# Reshaping a minibinder for an HU family DNA-binding protein

A phenylalanine at the end of a helix, the second of two in a row, was the landmark of this site on an HU family DNA-binding protein. Several side chains of the starting design, a 94-residue helical minibinder, gathered around it.

Target sequence: MHEELVDHLTRSTPLSRGEALRVVQDVLAFFDETTQDFVRRRHRELQAQGLTNTTIFGRIEADLRYRAVAPPELTLRQLRRMVYG

Starting binder: SSDKLGKLLKLVLGDNEDLKNIQKKVRGFSGKKQRKFVIATIKFLAEILKNPDESEEKIEKKIKKFVKKLEKKVEKTEEEIEKEAKKEEKEKKQ

The two are predicted to dock like this:
Amino acid sequence: MHEELVDHLTRSTPLSRGEALRVVQDVLAFFDETTQDFVRRRHRELQAQGLTNTTIFGRIEADLRYRAVAPPELTLRQLRRMVYG
Amino acid sequence: SSDKLGKLLKLVLGDNEDLKNIQKKVRGFSGKKQRKFVIATIKFLAEILKNPDESEEKIEKKIKKFVKKLEKKVEKTEEEIEKEAKKEEKEKKQ
Repeated sequence: MHEELVDHLTRSTPLSRGEALRVVQDVLAFFDETTQDFVRRRHRELQAQGLTNTTIFGRIEADLRYRAVAPPELTLRQLRRMVYG
Repeated sequence: SSDKLGKLLKLVLGDNEDLKNIQKKVRGFSGKKQRKFVIATIKFLAEILKNPDESEEKIEKKIKKFVKKLEKKVEKTEEEIEKEAKKEEKEKKQ
């Protein structure tokens, strides 16, 4: 949740809460890869490390929980589709 | 006031080619690893916004220093990711 960052900005700068929210949203969007691009990239990286697809998709599912933007719940079938088409 | 904020966000996030290279690398990290870059960038913007009448020349110098700081943070994060991957692979073989 980004409310902690908004609170920090409103306390430390002359920004209104609306302006602080805009800043937080813009910075979050700046660093957040699209879900599909993230899944494709992580699959390539983990495959290069020699991991099996079962392990890779399990790891990707866990990694998605830690993204700055909350992704939708994805099944292994959906993750495989993002990689293979 | 909102015009100045929009111009600052464009200057830092929209128009800086070195920061776009950092963006590409950070977008490849897990969300946990991304969080420190979000926090660092928000803290940097807060520092700039404390002095809204600062000259563009001074702001651009601060952006260059901030970019170098983030580049070092990317390198350290890449090392962390590599070490974590090797540790996890070793533990699974046991």

Every structure and every effect on binding described here came from computation, with no experiment behind it.

Binder helices 1 and 3 lay against a largely hydrophobic face that included target V23, V27 and the landmark F31, while helix 2 met target F30 and F31. A script chose the substitutions, making each variant from the running best. Residues belong to the binder unless identified as the target's.

## L19→F + R27→F + A85→T

In helix 2, L19 rested on target F30, and R27 hydrogen-bonded to the backbone of target A29 and F30. A85, in helix 4, only grazed the target. According to the model, these substitutions likely diminished binding.

The variant could not be placed reliably, leaving its contacts unknown. Phenylalanine cannot make arginine's side-chain hydrogen bonds, which may have contributed.

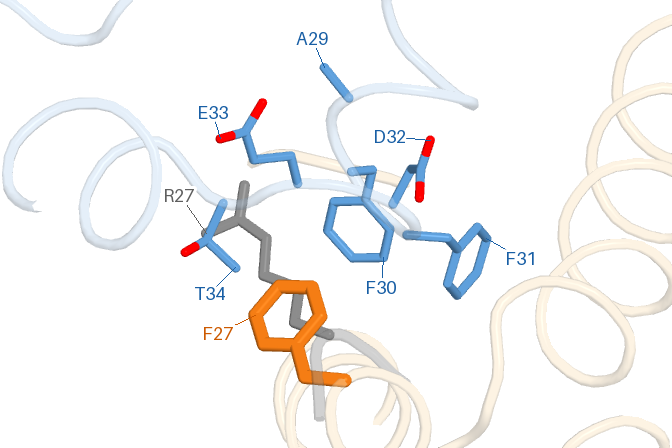
R27→F beside target A29 through T34, with the old side chain gray, the new one orange and target residues blue. These views use one predicted model apiece and draw its polar contacts as dashes; a bond that most other predictions lack is treated as absent in the text.

## L9→K + S30→N

L9, in helix 1, lay against target R22 and V23, and the loop residue S30 touched target D63. With the pair substituted, modelled binding rose, and the variant became the running best.

K9 formed a salt bridge with target D26, despite the positive charge of target R22 nearby, while N30 just brushed target Y66. The charge pair may have outweighed packing lost at L5 and L19, though neither substitution was tested alone.

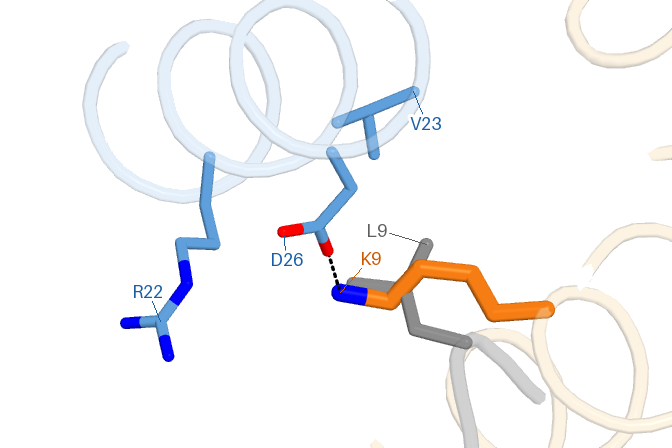
L9→K with target R22, V23 and D26.

## V26→L + R27→V + K33→F

V26 sat on target F31, R27 bonded to the backbone of target A29 and F30, and K33, in helix 3, had no lasting partner. The predicted interface was far less stable afterward.

L26 still met target F31, and F33 found nothing to hold. V27 reached target F38 but gave up both bonds, and Q34 lost its bond to the backbone of target F31. Leaving the end of that helix without hydrogen-bond partners was a likely cost.

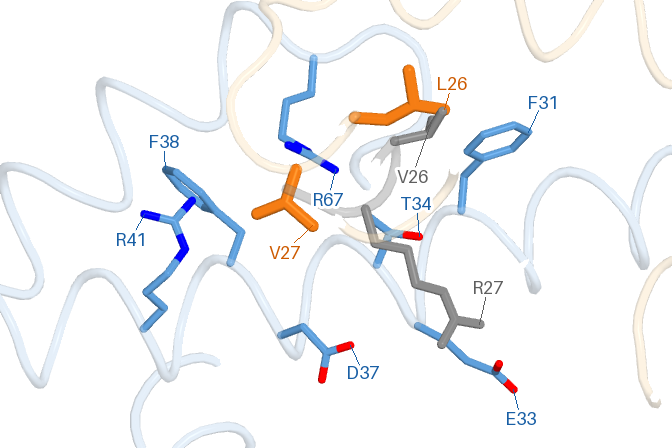
R27→V and V26→L near target F31, F38, R41 and R67.

## I22→M + K43→N + L45→W

All three original residues made marginal contact: I22 with target F31, and helix 3's K43 and L45 with target H8 and target V23 and V27, respectively. In the computed assessment, the variant underperformed the running best.

N43 hydrogen-bonded to target H8 and W45 settled on target V23, while M22 had no steady partner. These apparent gains did not explain the decline.

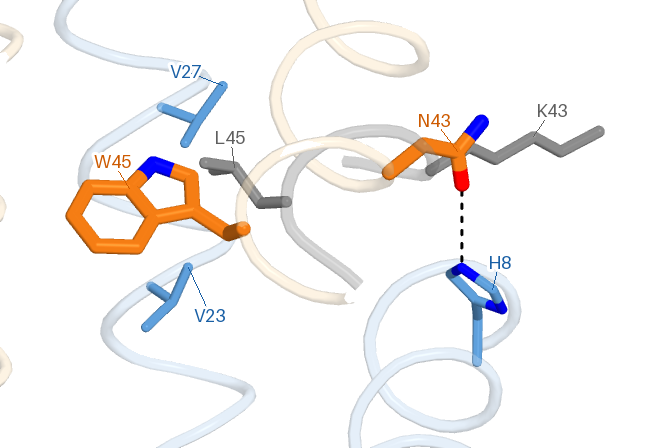
L45→W and K43→N with target H8, V23 and V27.

## L13→V + T41→L

L13, in helix 1, touched target D26 and F30, and T41, in helix 3, touched target V27 and F31. With the swaps in place, the design ended up a far weaker predicted binder.

The shorter V13 kept only target F30, whereas L41 added that ring to its contacts. Lost reach at position 13 or crowding by the larger leucine could have been responsible.

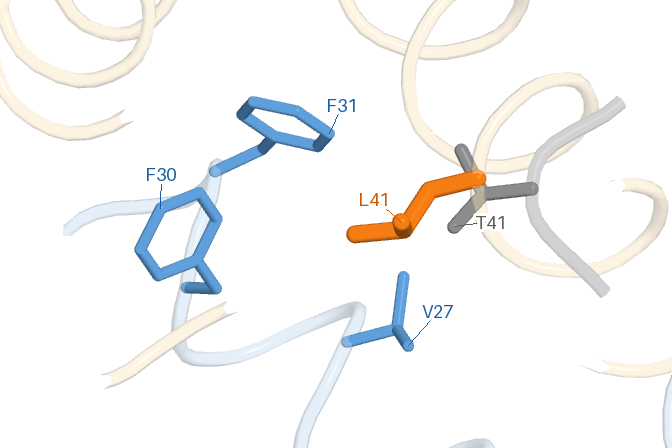
T41→L against target V27, F30 and F31.

## G28→F + G31→E + K33→R

G28, at the end of helix 2, scarcely reached target R41. G31 shared a backbone hydrogen bond with target Y66, and K33 was unengaged. The model indicated that this set likely enhanced binding, and it was carried forward.

F28 nestled among target F38, R42, D63 and Y66, and neighboring F29 gained contacts with target Y66 and R67. E31 sat near the like-charged target D32, and R33 skimmed target V69. Filling a partly aromatic pocket was the most plausible benefit, although the three changes were not separated.

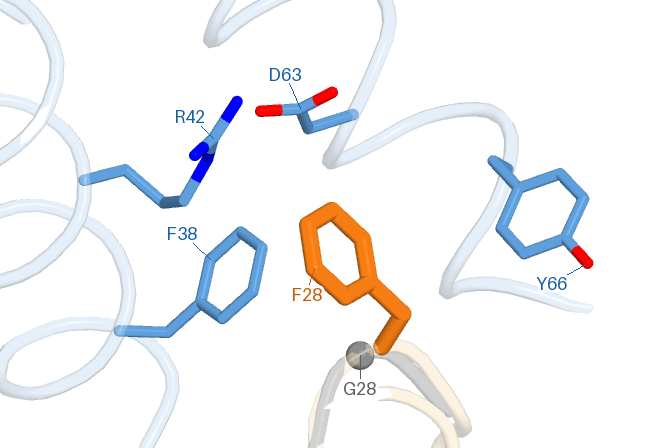
G28→F among target F38, R42, D63 and Y66, with the old binder laid onto the new pose.

## L19→M + K36→E + A85→L

L19 leaned on target F30, while K36 and A85 had no consistent contact. Binding rose with these substitutions, per the model, making this the running best.

M19 kept target F30 and E36 remained unengaged. L85 covered target Y66 and V69, and E84 also reached that valine, suggesting that a larger hydrophobic side chain helped secure helix 4 against this patch.

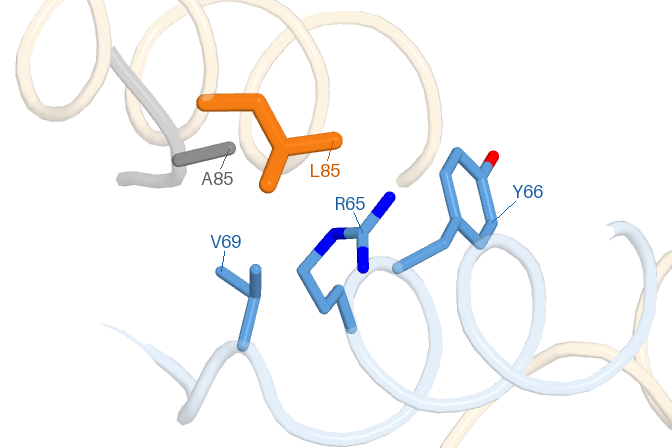
A85→L beside target R65, Y66 and V69.

## R27→Y + E31→N + I39→F

R27 bonded to the backbone of target A29 and F30, close to the positive target R41. In helix 3, E31 grazed the loop around target D32, and I39 touched target M1. The modelled interface was plausibly as stable as before, so the running best stood.

Y27 preserved the bond to target F30, N31 bonded to the backbone of target E33, and F39 met target L5. Tyrosine's hydroxyl may have covered part of arginine's role as a hydrogen-bond donor.

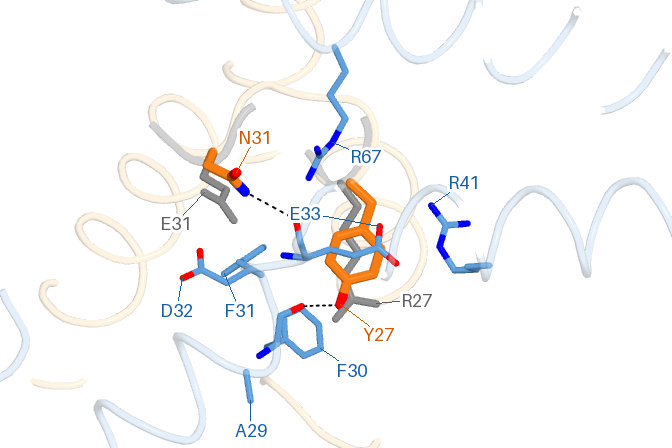
R27→Y and E31→N near target F30, F31, E33 and R41.

## M19→L + F28→N + F29→Y

M19 contacted target F30, F28 filled the pocket between target F38 and Y66, and F29 lay on that tyrosine. On assessment, predicted binding fell short of the running best.

L19 and Y29 reproduced their predecessors' contacts, but N28 retained only target Y66. That pointed to the vacated pocket as the probable cause.

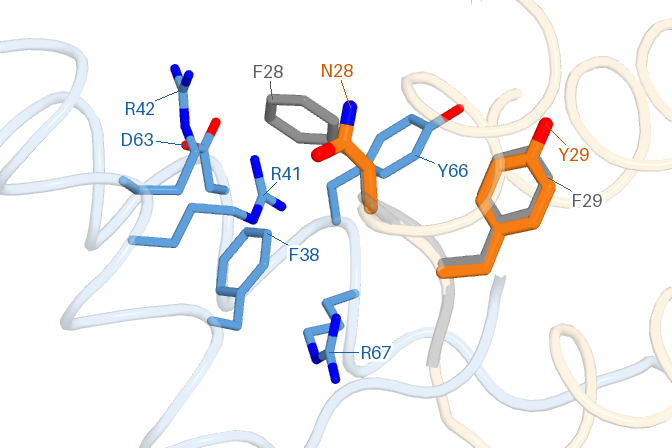
F28→N and F29→Y with target F38, R42, D63, Y66 and R67.

## S2→T + L13→F + R27→A

S2, near the chain's start, hardly met target E19. L13 spanned target D26, V27 and F30, and R27 held the backbone of target A29 and F30. These swaps left a weaker binder in the model.

T2 changed little and F13 lost target D26. A27 kept only its backbone bond to target R67, again consistent with a need for a hydrogen-bonding side chain here.

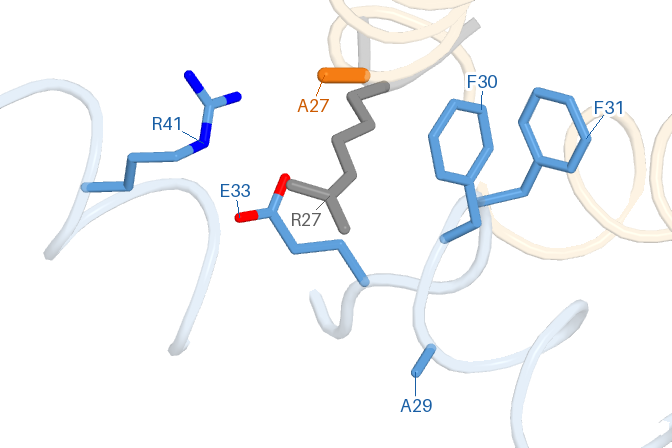
R27→A beside target A29, F30, F31, E33 and R41.

## F28→I + E31→K + L85→I

F28 occupied its pocket, E31 was peripheral, and L85 bridged target Y66 and V69. Going by the model, the substitutions likely reduced binding.

I28 kept target F38 and Y66 but lost target R42 and D63. I85 lost target V69, K31 barely reached target D32, and R33's bonds to the target backbone disappeared. Hydrophobicity alone seemed insufficient, perhaps because β-branched isoleucine had the less suitable shape at one or both sites.

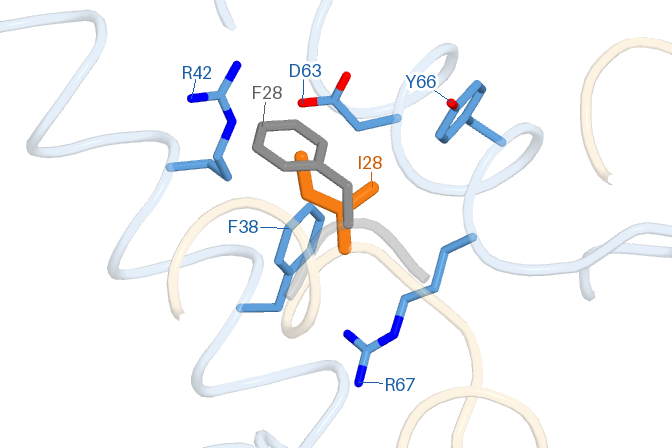
F28→I among target F38, R42, D63 and Y66.

## L5→R + F28→S + L45→F

L5, in helix 1, lay across target L15, E19 and V23. F28 sat between target F38 and Y66, and L45 skirted target V23 and V27. Computed binding dropped sharply with this combination.

R5 kept target V23 but brought a positive charge near target R22, S28 nearly emptied the pocket, and F45 touched target V23. Repulsion and lost packing may have compounded each other.

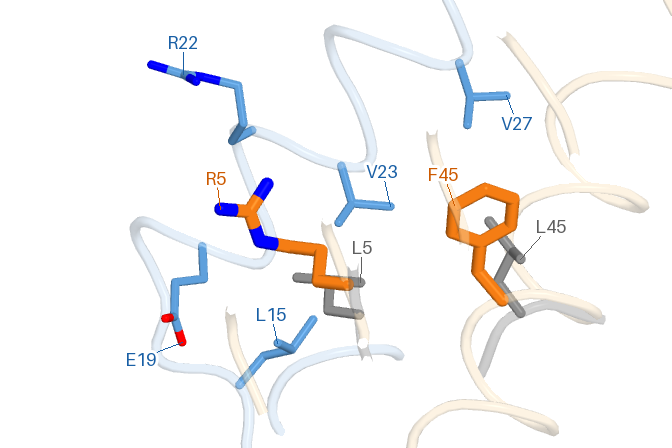
L5→R and L45→F with target L15, E19, R22, V23 and V27.

## K32→A + Q34→R

Early in helix 3, K32 rested on target P71, while Q34 touched target D32 and bonded to the backbone of target E33. Afterward, the predicted interface looked about as stable as before, and the variant was not kept.

A32 lost its contact. R34 formed a salt bridge with target D32 but also approached the positive target R67, so gains and losses may have cancelled.

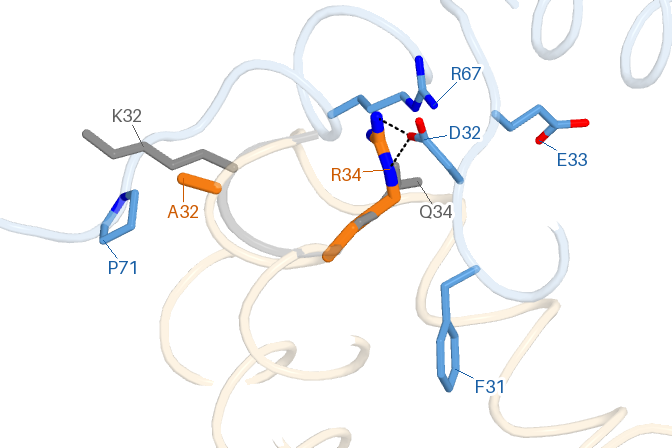
Q34→R and K32→A near target D32, E33, R67 and P71.

## E31→D + F37→M + E84→S

E31 lightly brushed the target, F37 in helix 3 pressed on target F31, and E84 touched target V69. Assessed computationally, the variant performed like the running best, which stayed in place.

M37 maintained the packing, while D31 and S84 made little or no contact. Methionine appeared to be an adequate hydrophobic replacement, and the two glutamates probably contributed little.

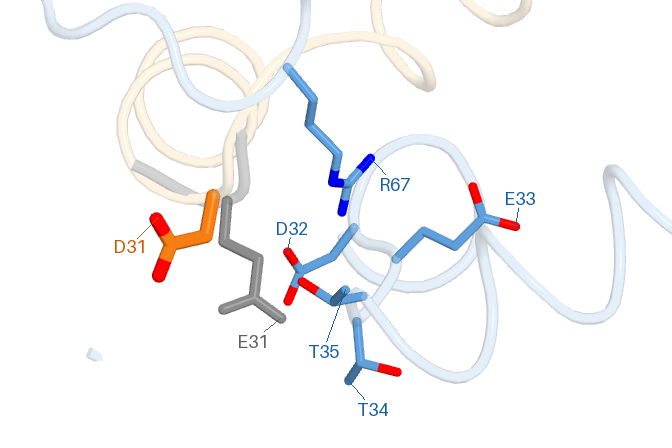
E31→D beside target D32 through T35 and R67.

## R33→W + I42→M

R33 hydrogen-bonded to the backbone of target V69 and A70. I42, in helix 3, sat among target L5, L9, V23, V24 and V27. With both swapped, the design was expected to bind much like the running best and was set aside.

W33 kept the bond to target V69 and spread over target A70, P71 and P72. M42 retained all its partners except target V23. Each replacement seemed to preserve enough of the original chemistry.

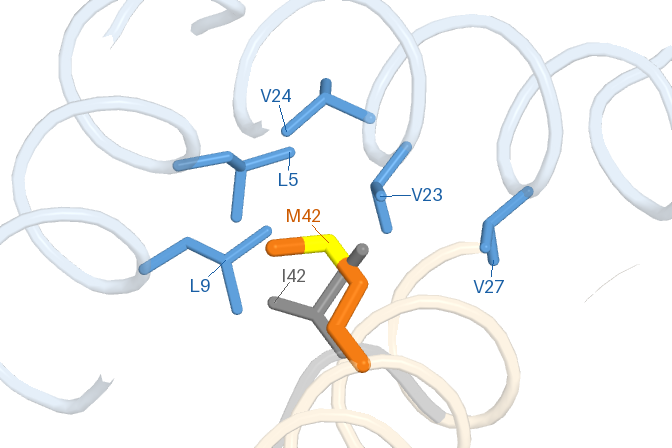
I42→M among target L5, L9, V23, V24 and V27.

## N30→E + E82→V

From its loop, N30 bonded to the backbone of target R67 and V69, while E82 in helix 4 barely reached target Y66. The model suggested that this pair likely weakened binding.

E30 made only a backbone-to-backbone bond with target R67, and V82 had no stable contact. Glutamate lacks asparagine's side-chain donor, which could account for the lost hold on the target's loop.

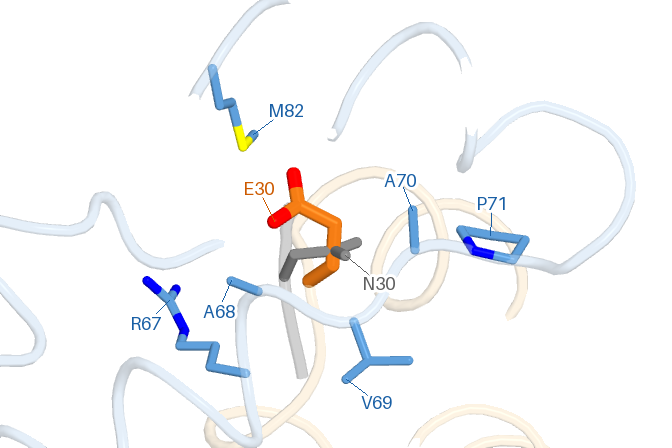
N30→E alongside target R67 through P71.

## L13→Y + Q23→V + R27→F

L13 covered target D26, V27 and F30, while Q23 and R27 in helix 2 both bonded to that phenylalanine's backbone. When these were replaced, binding fell steeply, per the model.

The binder shifted position. Y13 kept only target F30, V23 lay on target F30 and F31, and F27 met target E33 and T35. Removing both donors probably released the end of the target helix, with nonpolar contact a poor substitute.

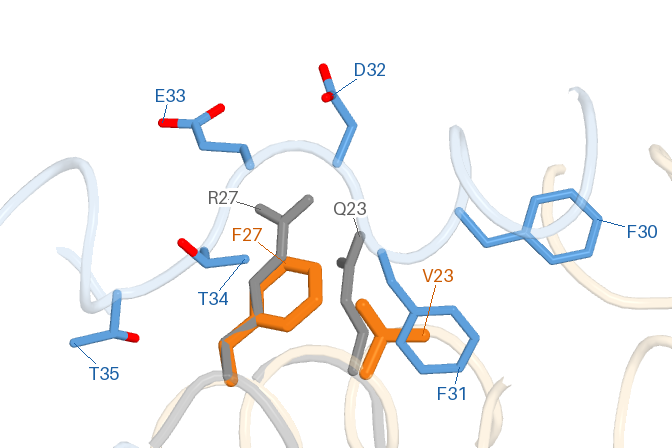
R27→F and Q23→V near target F30 through T35, with the old binder laid onto the new pose.

## F28→N + I42→N + E78→P

F28 and I42 occupied separate hydrophobic patches, around target F38 and V24 respectively, and E78 grazed target Y66. The resulting interface was predicted to be much less stable.

N28 traded its packing for a hydrogen bond to target R41, N42 kept only target L5 and V24, and F29 lost its contacts. Polar side chains likely suited neither patch. P78 remained marginal, though proline might also have disturbed helix 4.

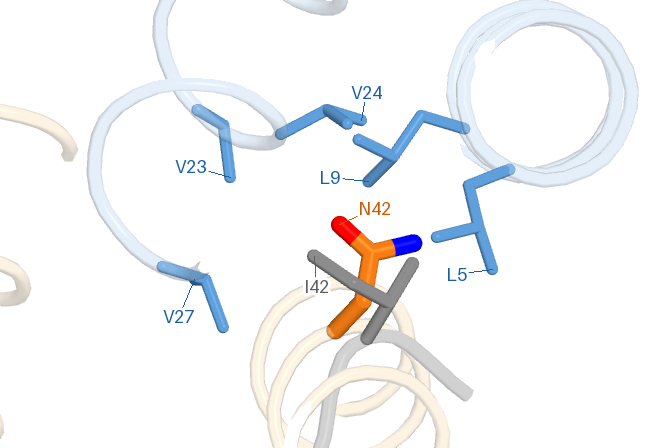
I42→N with target L5, L9, V23, V24 and V27.

## E31→G + R33→K

E31 had only glancing contacts, whereas R33 bonded to the backbone of target V69 and A70 and touched target P71. In the model's assessment, the variant trailed the running best.

G31 scarcely met target D32, K33 had no steady partner, and K32 lost target P71. Lysine's charge apparently could not replace arginine's reach and bonding geometry, though glycine may also have loosened the start of helix 3.

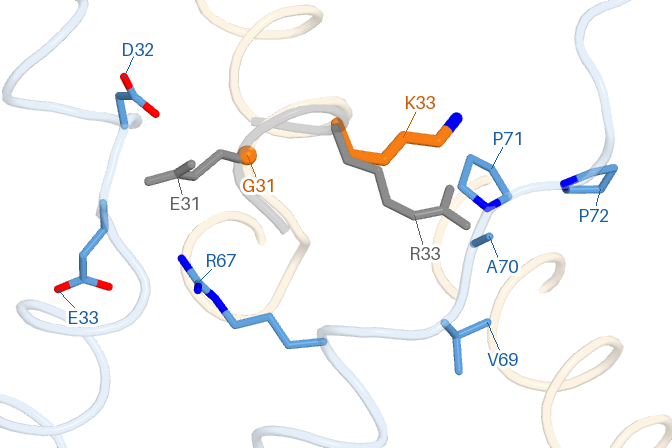
R33→K and E31→G near target D32, V69, A70 and P71.

## The final design

The best design combined L9→K + S30→N, G28→F + G31→E + K33→R, and L19→M + K36→E + A85→L. Its predicted binding was far better than the starting design's, and its interface was modelled with confidence.

Final binder: SSDKLGKLKKLVLGDNEDMKNIQKKVRFFNEKRQREFVIATIKFLAEILKNPDESEEKIEKKIKKFVKKLEKKVEKTEEEIEKELKKEEKEKKQ

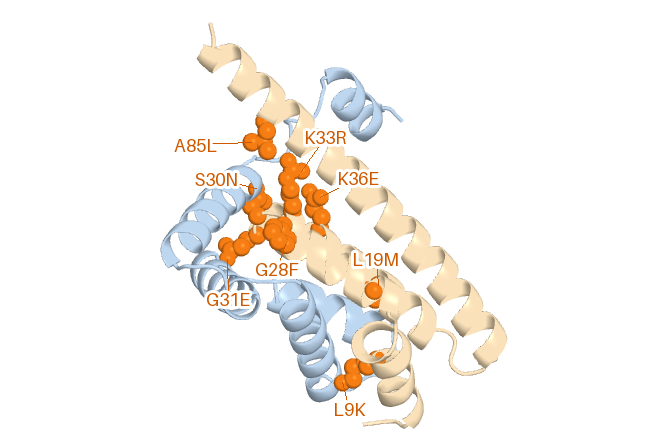
The whole final complex, with the target pale blue, the binder pale orange and side chains that differ from the start as orange spheres.

## What this target wants from a binder

The predictions favored covering two hydrophobic regions, although grouped substitutions made each positional preference an inference. On the target's helical face, binder L5, L13, V38 and I42 supplied aliphatic packing, with M19, V26 and F37 against target F30 and F31. Methionine was tolerated at 37 and 42. Around target F38, Y66 and V69, the favored arrangement was phenylalanine at binder position 28 and leucine at 85, supported by F29 and I81.

The predictions also favored hydrogen-bond donors aimed at the target's backbone: Q23 and R27 at the helix end, and N30 and R33 along target R67 through A70. Tyrosine at 27 and tryptophan at 33 each kept such a bond and were tolerated. K9 supplied a positive partner for target D26.

The modelled results argued against removing those donors, placing small or polar residues at 28, making 42 polar, or adding positive charge at 5. Every variant that replaced L13 or put an aromatic residue at 45 also fared worse, even when it gained contacts.